# A nanobody against a Patescibacteria four helix bundle protein

The target is a four helix bundle protein from the Patescibacteria group, or possibly one domain of it.

Target sequence: MGGYYKFEKLETWKRAREFLKVVYIISKDFPDDERFGLTSQMRRATLSIVLNIAEGSQRNSDKDFVRFLQISYGSLLEVVSCCYTAKDLGYLSEERFSFIYNKSHIVAKKINSLKKTLTK

Starting nanobody, numbered sequentially along the chain: QVQLVESGGGLVQAGGSLRLSCAASGSSLGNYDVGWYRQAPGKQRELVAVITSSGLTSYADSVEGRSTISSDNAKNTVYLQLSSLKPEDTAVYYCNASILVDRRRYRRAHYWGQGTQVTVSS

Structure prediction before any mutation:
């Protein structure tokens, strides 16, 4: 049973969690040599998206929350860059790259939409 | 080695529903991650839905909210239920199964079926 913490009701946080799930599913195809390299970096950056939305939601001001959302957006860009790297190195098929790339747009739109509501 | 056979395609009216089946032989699908892909004429193949061996699922935006991927280990089959079908869903649908084949190197192998045609008339 959820709902106690403010971030649990945020669609942006829910979509970031779904994106994290996709990153873990997709990065299973990465070779073991990348376990502590690209795989680790990509997964940590994705987790950073989720955690910064959650932390920002509990801050006292909307301005502070927007700052955390900007950090989340930066982490999202890091993940997308990792996806391109993975594709270039042959770890991601075109089909799986397109899948995760399109999912990243959902998260980007939600972050930007939430930022807009906080800056009105 | 796993062999995959897709079925359940066909001609359907827009707004209708279909259940696609990916039946496996030679190995149990319970240890596999399974994905449904589709390829429309003149288009690149796209990943539509995935279910992991642990039961986690994810869907492409184009079918989210109107598709369900599920597994039945007793029948060694993974299903893709599609509803509210649109002409844009017209494609050959392919099943893909992947499994870890080298624990030391964490290498995964991928196996493909032959595909099943779905045609959605307007």
């Amino acid at each position: 049973m959820g709902g106690y913490y403010k971030f649990e009701k945020l669609e942006t946080w829910k979509r970031a969690r779904e994106f994290l799930k996709v990153v873990y599913i997709i990065s299973k195809d990465f070779p073991d040599d990348e376990r502590f390299g690209l795989t680790s970096q990509m997964r940590r950056a994705t987790l950073s998206i989720v955690l910064n939305i959650a932390e920002g939601s509990q801050r006292n001001s909307d301005k502070d929350f927007v700052r955390f959302l900007q950090i989340s957006y930066g982490s999202l860009l890091e993940v997308v860059s990792c996806c391109y790297t993975a594709k270039d190195l042959g770890y991601l098929s075109e089909e799986r790259f397109s899948f995760i790339y399109n999912k990243s747009h959902i998260v980007a739109k939600k972050i930007n939409s939430l930022k807009k509501t906080l800056t009105k | 080695q796993v062999q995959l056979v897709e079925s359940g395609g066909g001609l359907v009216q827009a707004g209708g529903s279909l259940r696609l089946s990916c039946a496996a032989s030679g190995s149990s699908l319970g240890n596999y991650d399974v994905g449904w892909y589709r390829q429309a004429p003149g288009k690149q193949r796209e990943l539509v839905a995935v279910i992991t061996s642990s039961g986690l699922t994810s869907y492409a935006d184009s079918v989210e909210g109107r598709s369900t991927i599920s597994s039945d280990n007793a029948k060694n089959t993974v299903y893709l239920q599609l509803s509210s079908l649109k002409p844009e869903d017209t494609a050959v649908y392919y099943c893909n199964a992947s499994i870890l084949v080298d624990r030391r190197r964490y290498r995964r192998a991928h196996y493909w079926g032959q595909g099943t045609q779905v045609t959605v008339s307007s």

All structures and binding outcomes here are predicted by computation, and none is an experimental measurement.

## Variant 1: S28T + D33S + S53D

With S28T + D33S + S53D, predicted affinity increases over the starting nanobody. Binder D33 gives up its salt bridge to target K28, but D53 in CDR2 forms a replacement. Binder position 28 makes no lasting contact, while S98 gains a hydrogen bond to target D29. Relocating the acid may help, although the mutations are not separated. This variant becomes the reference.

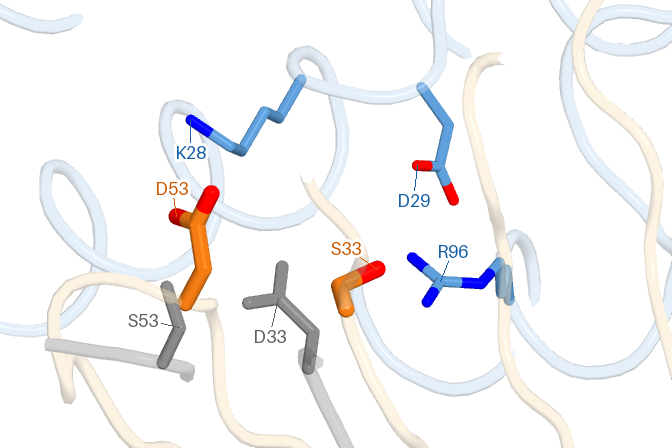
D33S and S53D near target K28, D29 and R96, with old side chains gray, new ones orange and target residues blue. Only one of the repeated predictions is pictured each time, with dashes for its possible hydrogen bonds; only those that persist from model to model count as bonds in the text.

## Variant 2: D53N + S58D + Y59W

D53N + S58D + Y59W is expected to be a much weaker binder. No reliable complex emerges. These CDR2 mutations remove a charge that pairs with target K28, put an acid beside target F99 and enlarge the residue whose backbone bonds to target K103. Any could contribute, and the reference stays.

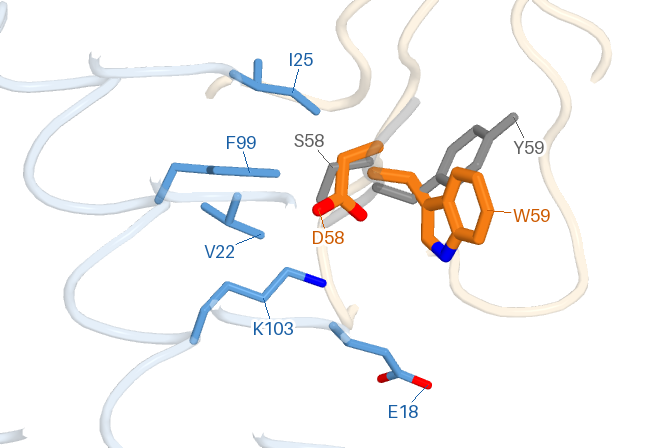
S58D and Y59W with target E18, V22, I25, F99 and K103.

## Variant 3: S54D

S54D improves predicted binding. The CDR2 serine has no persistent target contact, whereas aspartate joins binder D53 in pairing with target K28. The flexible, positively charged lysine can apparently engage neighboring carboxylates. S54D is carried forward.

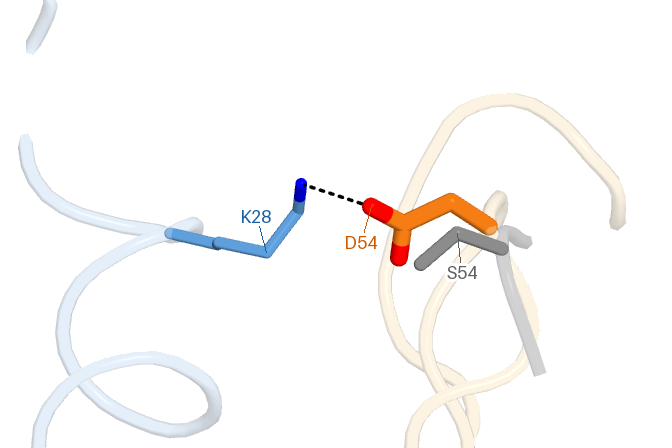
S54D beside target K28.

## Variant 4: Y106W

Y106W leaves predicted affinity essentially unchanged. In CDR3, either aromatic side chain rests against target P31 and D32. Tryptophan adds a hydrogen bond to the backbone of target F30, without evident benefit, so the reference keeps tyrosine.

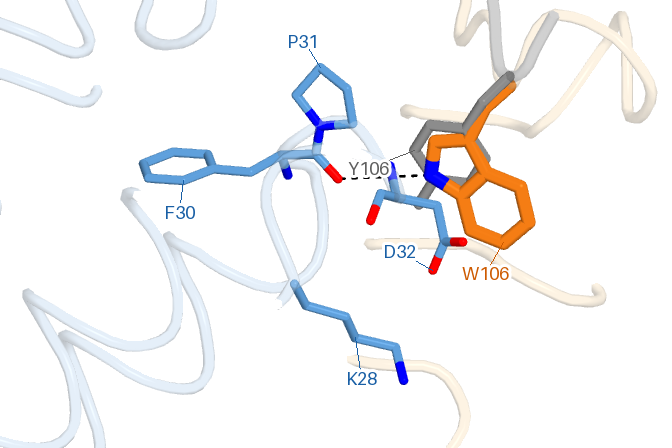
Y106W with target K28, F30, P31 and D32.

## Variant 5: Y32F + D53Y

For Y32F + D53Y, predicted affinity decreases. Binder position 32 in CDR1 loses a marginal contact with target D29, and position 53 loses its salt bridge to target K28. New CDR3 salt bridges to target D29 and D32 do not compensate. The missing acid is a plausible cause, though it is not isolated. Neither mutation is kept.

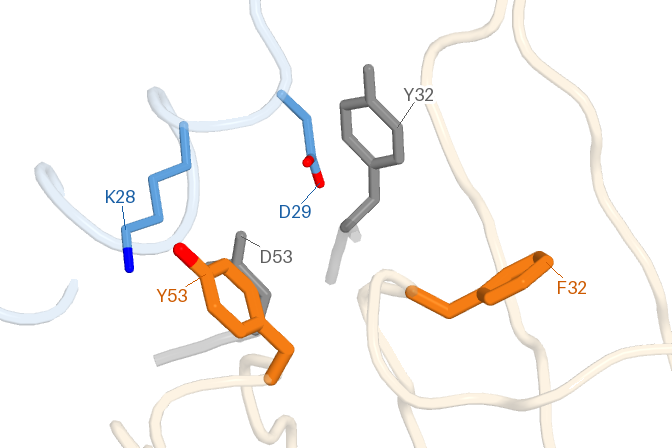
D53Y and Y32F near target K28 and D29.

## Variant 6: D54N

D54N is expected to be a weaker binder than the reference. Asparagine is close to aspartate in size but neutral, and the salt bridge to target K28 fades to a glancing contact. Together with variant 3, this suggests that the charge is what matters here. D54 stays.

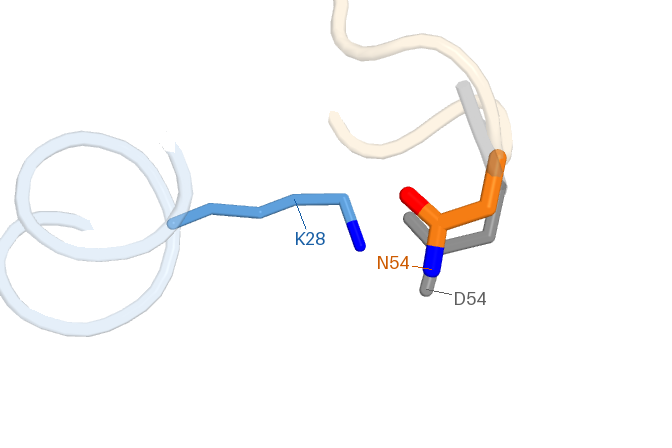
D54N beside target K28.

## Variant 7: T52I

Predicted binding is sharply reduced by T52I. In the reference, this CDR2 threonine fits against target I25 and K28; with isoleucine, the complex cannot be modelled reliably. The site may lack room for a larger side chain, or may need the hydroxyl. Threonine is retained.

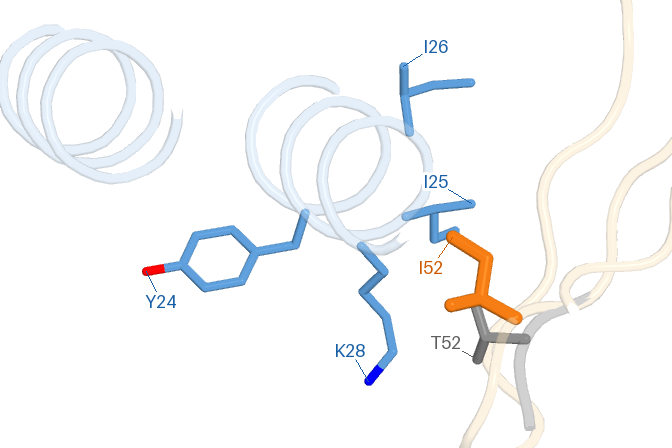
T52I superimposed on the reference pose, with target Y24, I25, I26 and K28.

## Variant 8: S98K

S98K causes a large drop in predicted affinity. The CDR3 serine only grazes target D29, and the lysine variant has no dependable binding mode. Although lysine might pair with that acid, its length and the nearby positive charge of target R96 may work against it. The mutation is dropped.

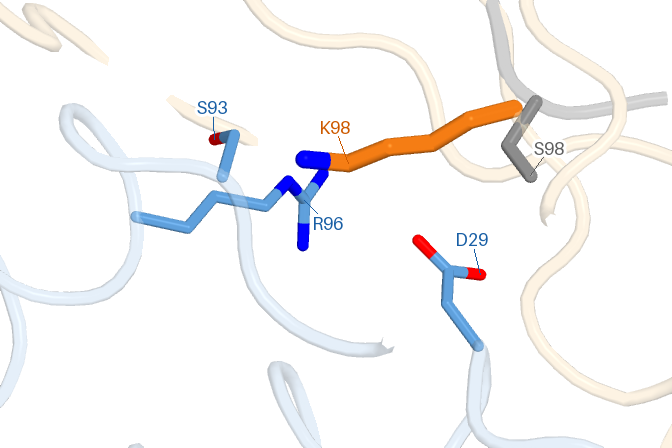
S98K overlaid on the reference pose, with target D29, S93 and R96.

## Variant 9: L56D

L56D is expected to be a far weaker binder. The CDR2 leucine makes a hydrophobic contact with target I25, and aspartate yields no credible complex. A carboxylate is costly to strip of water and probably gains little against this nonpolar surface. The reference keeps L56.

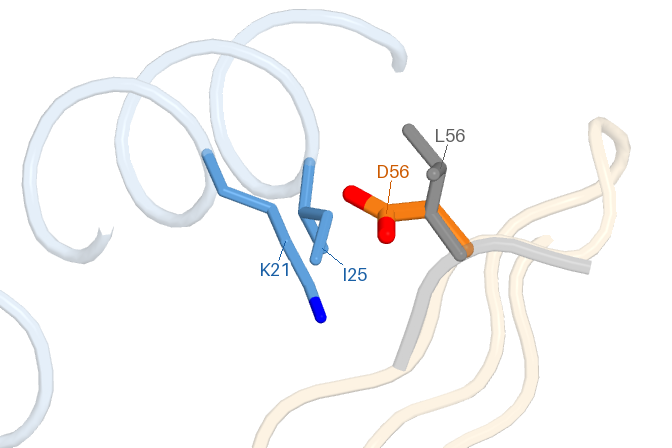
L56D placed on the reference pose, with target K21 and I25.

## Variant 10: S33N + S58R + Y106R

With S33N + S58R + Y106R, predicted affinity decreases steeply. In the reference, binder S33 hydrogen bonds to target D29 and R96, S58 meets target F99, and Y106 lies against target P31 and D32. The variant cannot be placed with confidence. Crowding where the serines sit is possible but untested, and the set is discarded.

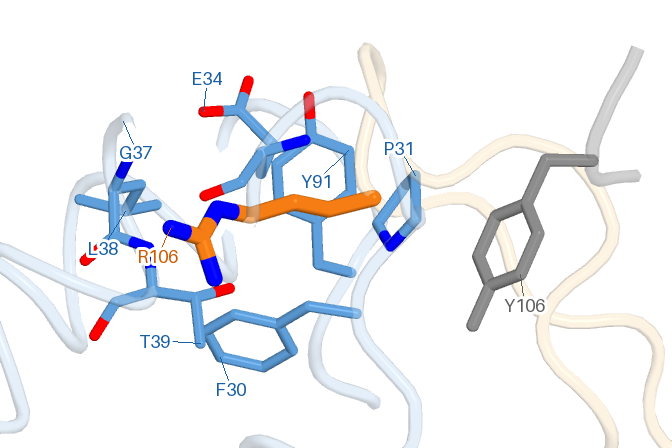
Y106R superimposed on the reference pose, with target residues including F30, P31, E34 and Y91.

## Variant 11: Y59W

On its own, Y59W reduces predicted binding. The backbone hydrogen bond to target K103 survives, but binder E64 exchanges its salt bridge with that lysine for one with target R15, and other contacts shift. The bulkier ring may disturb its surroundings, although the contacts give no clear explanation. Y59 remains.

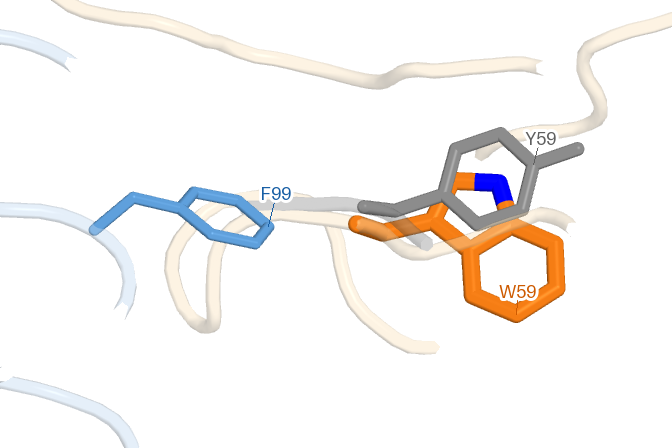
Y59W near target F99.

## Variant 12: V50F

Predicted affinity decreases with V50F. This CDR2 valine touches target I25, and phenylalanine also reaches target F99. However, binder T52 and D53 both lose their contacts with target K28, suggesting that the ring displaces the loop. The reference is unchanged.

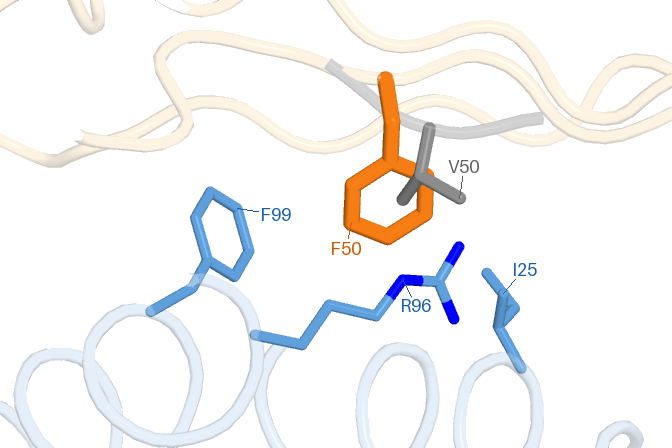
V50F with target I25, R96 and F99.

## Variant 13: V50Y

V50Y is expected to be a much weaker binder. The compact contact with target I25 gives way to an uncertain complex. Tyrosine probably crowds the site as phenylalanine does, while adding a hydroxyl that may be hard to bury. Valine stays.

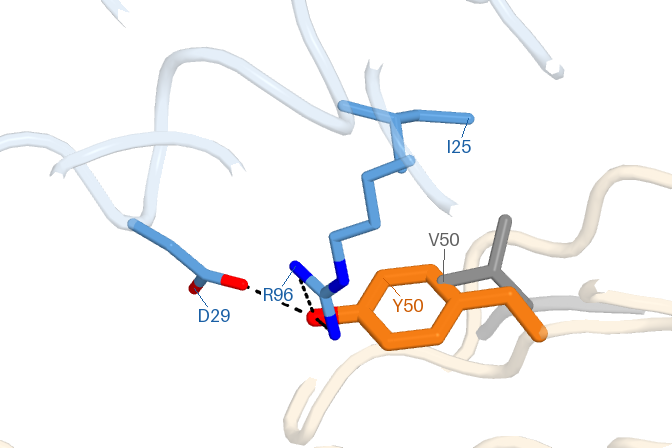
V50Y with target I25, D29 and R96.

## Variant 14: S58A + S98G

S58A + S98G is expected to be a stronger binder. Alanine preserves the CDR2 contact with target F99 while shedding a hydroxyl, which may suit the nonpolar ring. Glycine gives up a faint contact with target D29 and may ease the fit of CDR3. Their separate contributions are unknown, and both enter the reference.

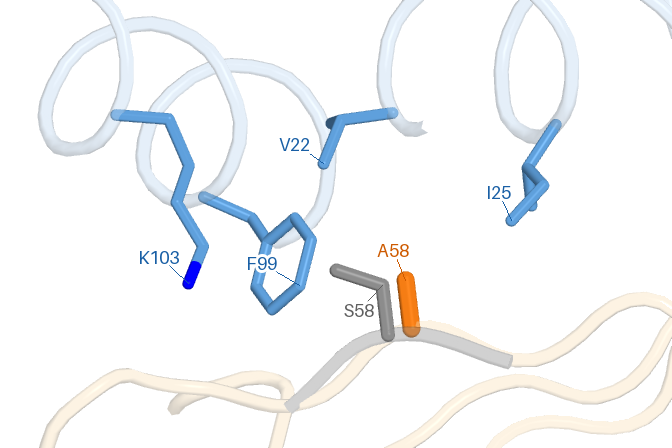
S58A with target V22, I25, F99 and K103.

## Variant 15: Y106R

Predicted affinity increases with Y106R alone. In the current reference, Y106 no longer holds a target contact, whereas arginine lies against target D32. Its positive charge plausibly suits this acidic loop, though no salt bridge is seen. The loss in variant 10 therefore probably involves the other mutations or the earlier background. R106 is adopted.

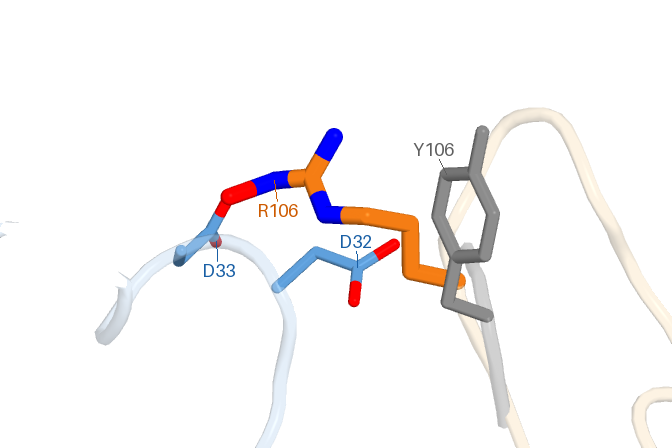
Y106R beside target D32 and D33.

## Variant 16: T52W + D54Q + A58M

T52W + D54Q + A58M greatly reduces predicted binding. Binder W52 leaves target I25 and meets K28 and D29, while Q54 loses the salt bridge to K28. Binder M58 spreads across target V22, I25, I26 and F99, but binder L47, V50 and A60 lose contacts. Added bulk and lost charge may both matter, and the reference stands.

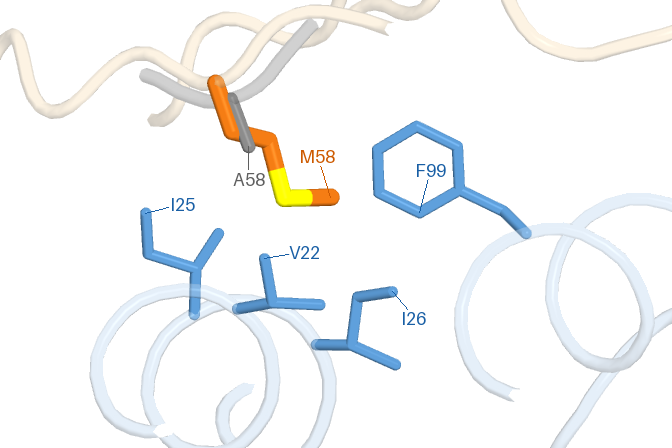
A58M with target V22, I25, I26 and F99.

## Variant 17: Y59L

Predicted binding is about the same with Y59L. The hydrogen bond to target K103 persists, as it uses the binder's backbone. Binder E64 approaches the like-charged target E18 without an evident penalty. An aromatic ring seems unnecessary here, but the reference keeps tyrosine.

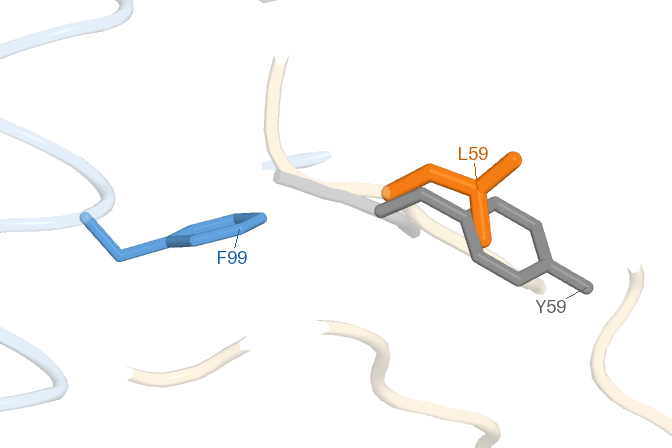
Y59L near target F99.

## The final design

The best design is variant 15, carrying S28T + D33S + S53D + S54D + S58A + S98G + Y106R. Its interface is modelled with confidence, and it is expected to be a much stronger binder than the starting nanobody.

Final sequence: QVQLVESGGGLVQAGGSLRLSCAASGSTLGNYSVGWYRQAPGKQRELVAVITDDGLTAYADSVEGRSTISSDNAKNTVYLQLSSLKPEDTAVYYCNAGILVDRRRRRRAHYWGQGTQVTVSS

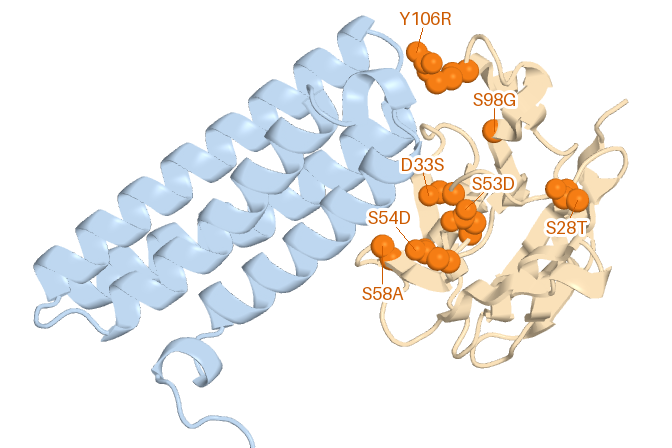
The whole final complex, with the target pale blue, the binder pale orange and side chains that differ from the start as orange spheres.

## What the target wants from a binder

The predictions favor acids at binder positions 53 and 54 to pair with target K28, with the clearest evidence at 54. Around target I25 and F99, they favor a close fit of small or aliphatic side chains: binder V50, T52, L56 and A58.

The binder's framework supports this fit. L47 and A60 meet target F99, Y37 hydrogen bonds to target R96, and R45 and D61 pair with target E95 and K103, respectively. These positions are not varied, so their importance is inferred from contacts. Binder T57 and Y59 bond through their backbones to target K21 and K103. In CDR3, the predictions favor a small residue at 98 and arginine at 106, beside target D32.

They disfavor aromatic rings at binder position 50, extra bulk at 52, loss of the acid at 54, aspartate at 56, tryptophan at 59 and lysine at 98. Large or charged residues at 58 are also suspect, though they appear only in combinations. On this surface, a larger side chain can gain contacts of its own while its neighbors lose theirs.